Fitting a minibinder to Tubby C 2

The surface this binder covers on Tubby C 2, a protein from Eubacteriales, is made mostly of beta strands and the loops beside them. Leucine, valine and isoleucine side chains share it with asparagines, serines and positively charged arginines. The binder has 63 residues and three helices.

Target sequence: MKYFIKRDVCADFGAFEIYDETGIEKYLAEFSKSKRSRKIIIHSADEIFVKIRCLSVSNIIACNINAGGKKMRILMGVNRNELVCICSGVNWKICGNIAQKSFSVQDVDNTVIAVQKRVFSSTESYELDVFSPSNELLSISVAVCINMLNTVDNPVRQAV

Starting binder: NDEDEAILKFIKEIQNGDYSDEKLEKFLKEKLKVDDDELDFLMDVFKDIAKFVKIMEEEKKKQ

The structures and binding effects here are all model predictions, not experimental findings. Each mutant changes only the binder, and is built from and compared with the best design so far.

What happens with phenylalanine in place of both Leu32, in helix 2, and Glu38, in helix 3?

Result: A predicted loss. Both rings find partners, but the hydrogen bonds from these positions to target Arg36 and Ser37 disappear, as does a salt bridge from binder Asp37 to target Lys39. The added packing probably does not repay those polar contacts.

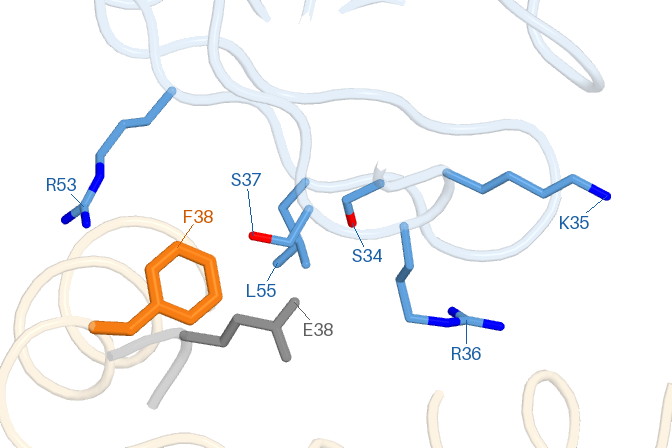
Phenylalanine (orange) in place of Glu38 (gray), with target residues including Arg36, Ser37 and Arg53 in blue. These views use one predicted model apiece and draw its polar contacts as dashes; the text counts only contacts that most of the models share.

What about tryptophan in place of both Asp48 and Phe52, in helix 3?

Result: This is expected to be a weaker binder. Asp48 formed a salt bridge with target Arg73, while Phe52 lay in a nonpolar target patch including Ile60, Leu75, Val84 and Ile86. The mutant cannot be placed reliably on the target, so crowding by the larger rings is only a guess.

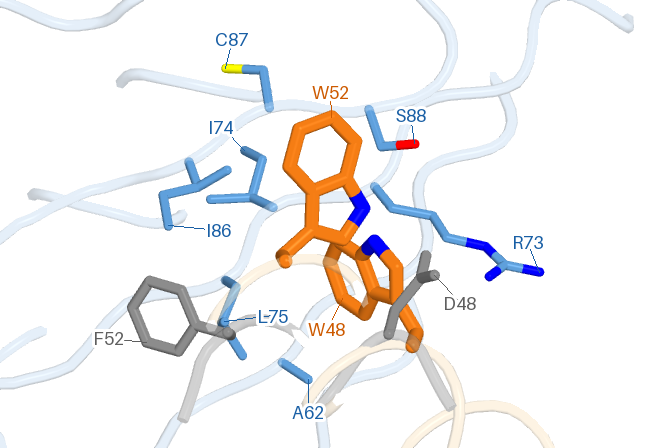
Tryptophans in place of Asp48 and Phe52, with target Arg73, Leu75 and Ile86.

How does the binder fare with methionine in place of Ile7, in helix 1, and alanine in place of Asp48?

Result: A predicted gain, and both mutations are kept. Met7 preserves the contact with target Val57, and Ala48 still touches target Arg73, without the salt bridge. Binder Leu8 now reaches target Val57, and binder Val45 shifts from target Arg73 to Leu55. Better nonpolar packing may be responsible, though neither mutation can be credited alone.

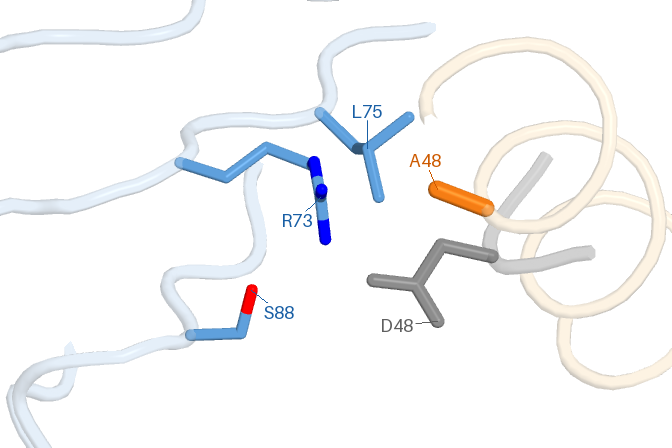
Alanine in place of Asp48, with target Arg73, Leu75 and Ser88.

What follows from isoleucine in place of Glu38 and glutamine in place of Val45, in helix 3?

Result: A large predicted loss. Glu38 hydrogen-bonded to target Ser34 and Ser37, whereas Ile38 only grazes target Arg53, which also loses its salt bridge to binder Asp37. Gln45 stays against target Leu55 and adds hydrogen bonds to target Ala62 and Arg73, but these may not cover the cost of taking an amide out of water.

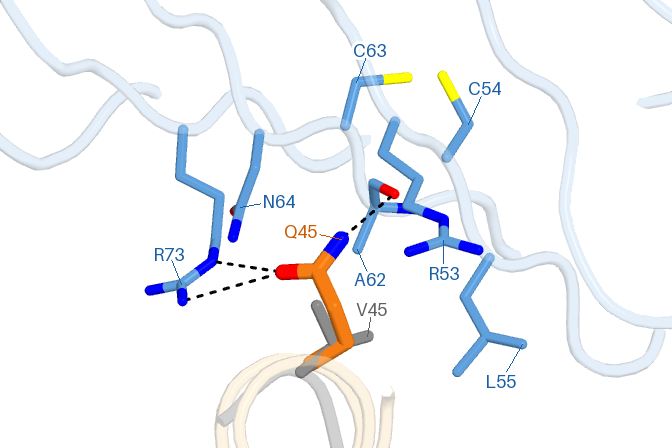
Glutamine in place of Val45, with target Leu55, Ala62 and Arg73.

What does methionine do in place of both Leu8, in helix 1, and Glu59, in helix 3?

Result: The mutant is expected to be a stronger binder and becomes the best design so far. Met8 touches target Val57 and Ser58, as leucine did. Glu59 had no lasting partner, but Met59 reaches target Val84. Covering more nonpolar surface plausibly helps, although either mutation could contribute.

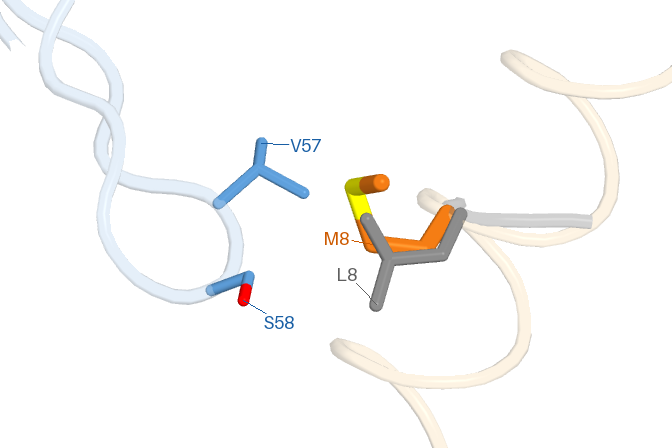
Methionine in place of Leu8, with target Val57 and Ser58.

What if serine goes in place of Leu32, arginine in place of Glu38 and glutamate in place of Asp44?

Result: The predicted loss is large. In helix 3, Glu44 keeps aspartate's links to target Asn64 and Arg73. Ser32, however, loses the backbone hydrogen bond to target Arg36, and Arg38 trades hydrogen bonds to target Arg36 and Ser37 for a position near target Arg53. Repulsion between the positive charges is a likely contributor.

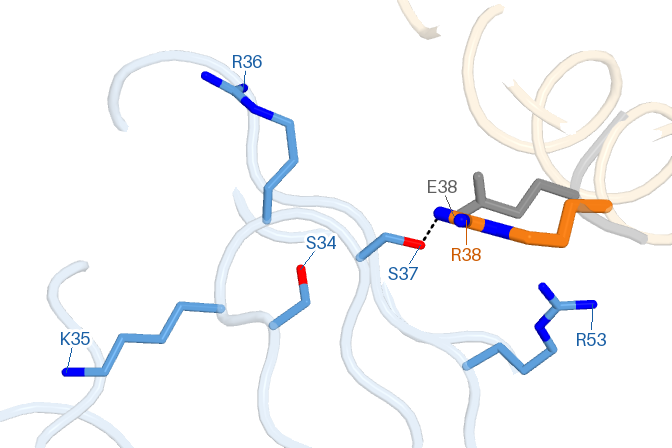
Arginine in place of Glu38, with target Arg36, Ser37 and Arg53.

How does helix 3 respond to tryptophan in place of Phe46 and leucine in place of Phe52?

Result: A much weaker binder is expected. Trp46 only brushes target Leu55, where phenylalanine sat snugly. Leu52 retains target Ile60, Leu75 and Met76 but falls short of Gly77, Val84 and Ile86. Both replacements are hydrophobic, which suggests that shape and reach matter too.

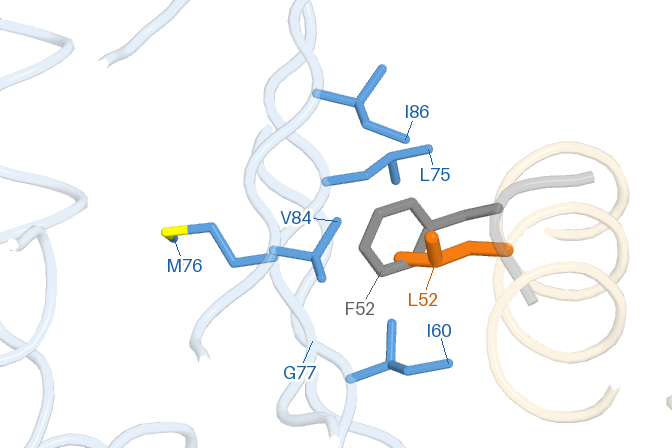
Leucine in place of Phe52, with target Ile60, Leu75, Val84 and Ile86.

What about methionine in place of Leu42 and leucine in place of Met56, in the same helix?

Result: Predicted binding is about level, and neither is kept. Position 42 still rests on target Leu55, while position 56 moves from target Gly77 to Ile60 and Val84. One set of nonpolar contacts seems to stand in for another.

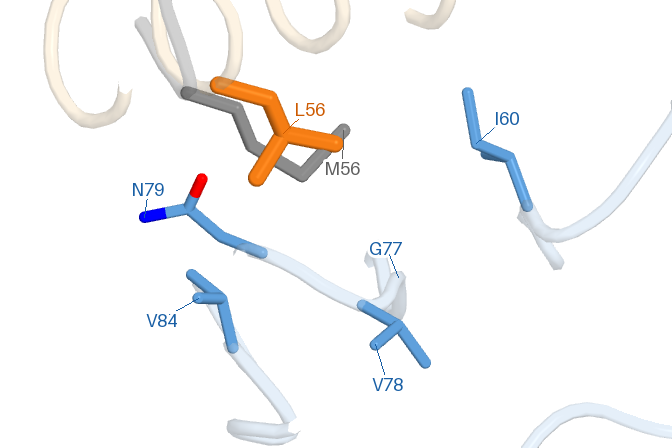
Leucine in place of Met56, with target Ile60, Gly77 and Val84.

What comes of glutamate in place of Lys23, tryptophan in place of Phe41 and tyrosine in place of Leu42?

Result: A predicted gain, so all three carry forward. Position 23, in helix 2, has no stable target contact before or after. In helix 3, Trp41 keeps target Ser37, Arg53 and Leu55 but gives up Cys54 and Asn64, and Tyr42 stays on target Leu55. Binder Ile11 picks up target Val57. Larger rings might cover the strand better, but the contacts do not clearly explain the gain.

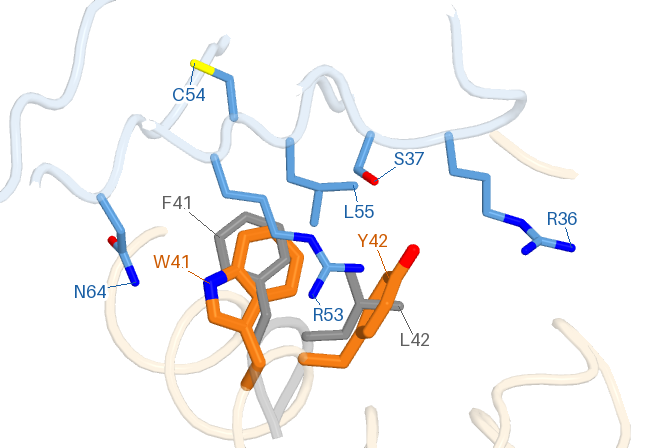
Tryptophan in place of Phe41 and tyrosine in place of Leu42, with target Ser37, Arg53 and Leu55.

What happens further along helix 3, with leucine in place of Ile49, valine in place of Met56 and asparagine in place of Lys60?

Result: Little predicted change, so the best design so far stands. Leu49 keeps target Ile60 and Ala62 and adds Ile61. Asn60 hydrogen-bonds to target Asn79, which lysine only skimmed, while Val56 leaves target Ile60 and Gly77 for Asn79. These shifts may cancel, or each may matter little.

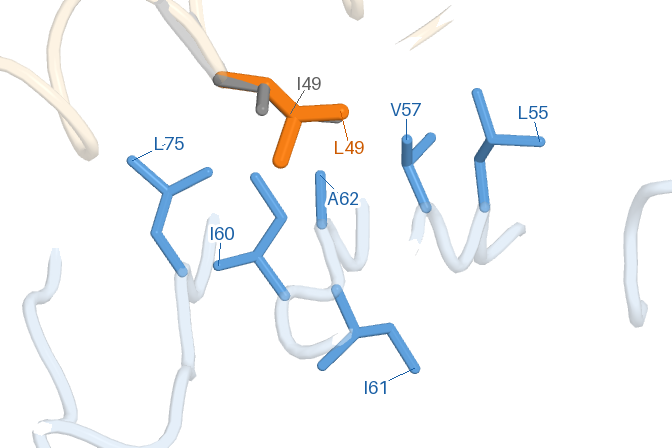
Leucine in place of Ile49, with target Ile60, Ile61 and Ala62.

What is the effect of phenylalanine in place of Leu32 and aspartate in place of Tyr42?

Result: This mutant is expected to be a far weaker binder. Position 32 lets go of target Arg36, position 42 lets go of target Leu55, and binder Asp44 loses its salt bridge to target Arg73. A short, charged aspartate is probably a poor substitute for a ring lying against leucine, though Phe32 may share the blame.

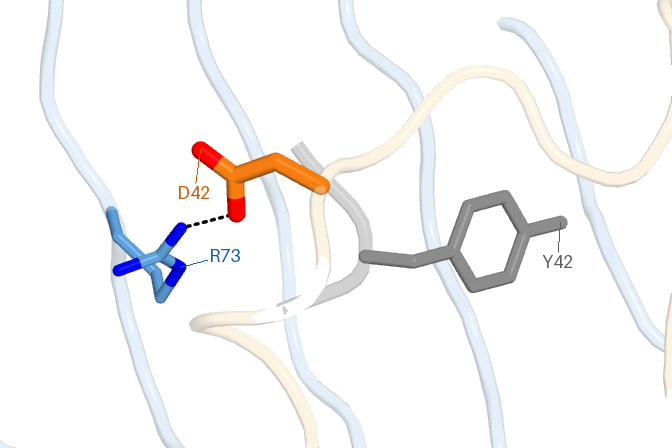
Aspartate in place of Tyr42, with target Arg73 and the earlier binder overlaid on the new pose.

How about alanine in place of Val34, in a binder loop, and asparagine in place of Lys60?

Result: The prediction hardly moves, and neither is adopted. Position 34 makes no persistent contact in either form. Asn60 turns lysine's faint touch into hydrogen bonds with target Asn79 and Arg80, but losses elsewhere, including binder Phe46 against target Leu55, may offset them.

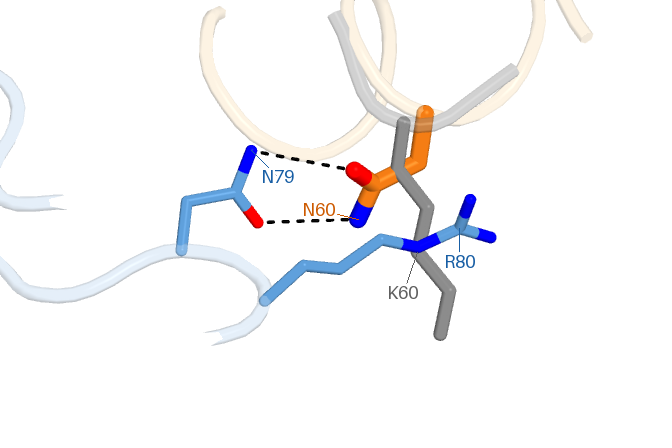
Asparagine in place of Lys60, with target Asn79 and Arg80.

What do aspartate in place of Asn1, threonine in place of Val45 and asparagine in place of Lys60 do together?

Result: A predicted tie, leaving the best design so far unchanged. Position 1, at the chain's tip, stays unengaged. Threonine, shaped much like valine, holds target Leu55 and adds a hydrogen bond to target Asn64, and Asn60 again bonds to target Asn79 and Arg80. Binder Asp44 loses its salt bridge, perhaps cancelling any benefit.

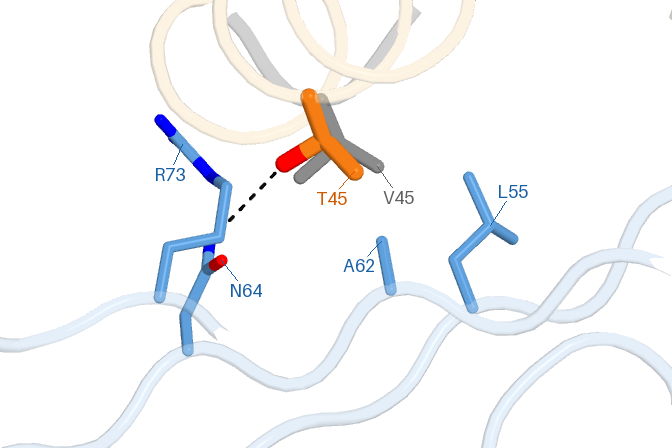
Threonine in place of Val45, with target Leu55, Ala62 and Asn64.

What if leucine goes in place of Asp4, isoleucine in place of Leu32 and aspartate in place of Glu38?

Result: A predicted loss. In helix 1, Leu4 swaps a hydrogen bond to the backbone of target Ser58 for contact with target Val57. Ile32 keeps its links to target Arg36, and Asp38 keeps the salt bridge to target Arg53. The missing hydrogen bond may matter, as may binder Met56 slipping off target Ile60.

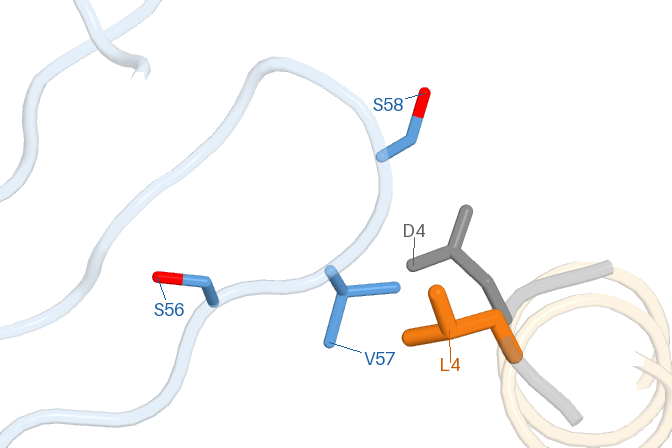
Leucine in place of Asp4, with target Ser56, Val57 and Ser58.

How does methionine in place of Leu32 combine with threonine in place of Val45?

Result: The pair is expected to make a weaker binder. Met32 retains leucine's links to target Arg36, and Thr45 again holds target Leu55 while bonding to target Asn64, so the contacts offer no explanation. Thr45 appeared in a neutral mutant, which casts suspicion on Met32 without settling the matter.

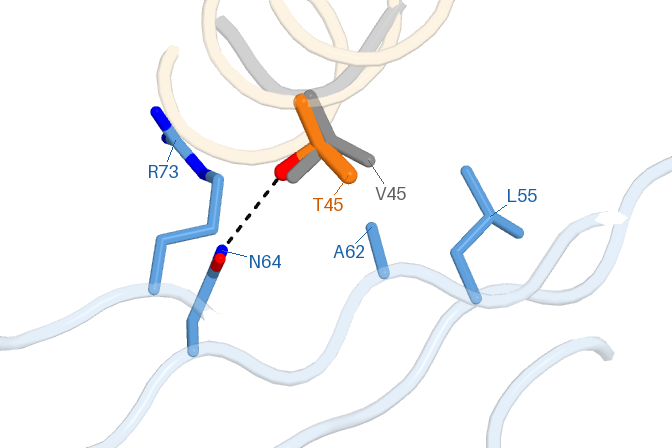
Threonine in place of Val45, with target Leu55, Asn64 and Arg73.

What does leucine do in place of both Glu3, in helix 1, and Ile49?

Result: Predicted binding stays much the same, and neither is kept. Leu3 still touches target Arg36 but cannot form a salt bridge. Binder Asp4 forms one instead, possibly compensating. Leu49 meets target Ile60 and Ala62 as isoleucine did.

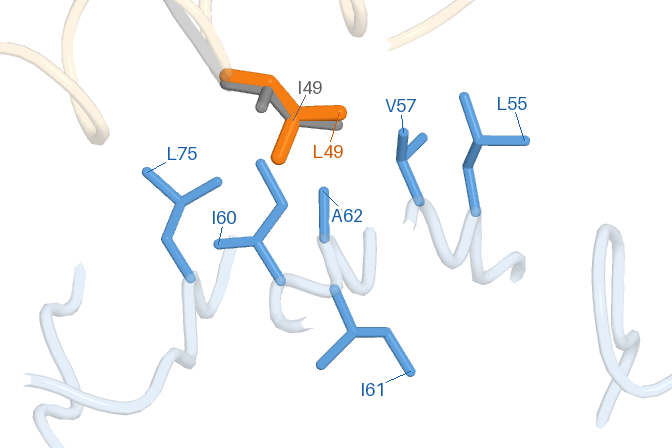
Leucine in place of Ile49, with target Leu55, Ile60 and Ala62.

The best design overall carries Met7, Met8, Glu23, Trp41, Tyr42, Ala48 and Met59. It is expected to be a much stronger binder than the starting design, and its interface is modelled with confidence.

Final binder: NDEDEAMMKFIKEIQNGDYSDEELEKFLKEKLKVDDDELDWYMDVFKAIAKFVKIMEEMKKKQ

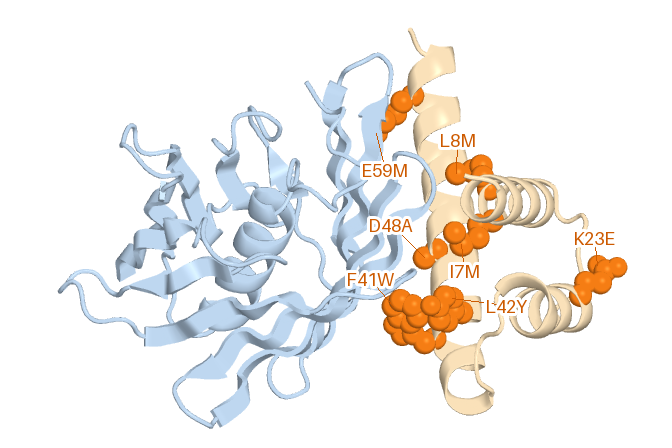
The final complex, with the target pale blue, the binder pale orange and the changed side chains as orange spheres.

For this target, the predictions favor a broad nonpolar face on helix 3. Binder Trp41, Tyr42, Val45 and Phe46 gather around target Leu55, and isoleucine or leucine at binder position 49 meets target Ile60 and Ala62. Binder Phe52, Ile55, Met56 and Met59 cover the target patch around Ile60, Leu75, Val84 and Ile86, while Met7, Met8 and Ile11 of helix 1 cover target Val57.

Around that face, the favored design pairs binder Glu3, Glu38 and Asp44 with target Arg36, Arg53 and Arg73 respectively, and binder Asp4 with the backbone of target Ser58. A small alanine suffices at binder position 48, and extra hydrogen bonds from position 60 bring no evident predicted gain.

The predictions argue against replacing binder Leu32, Glu38 or Phe52, since every mutant that does so fares worse. They also discourage a positive charge beside target Arg53, aspartate at binder position 42, glutamine at 45 and tryptophan at 46 or 48. Because the mutations always come in groups, each of these preferences remains an inference.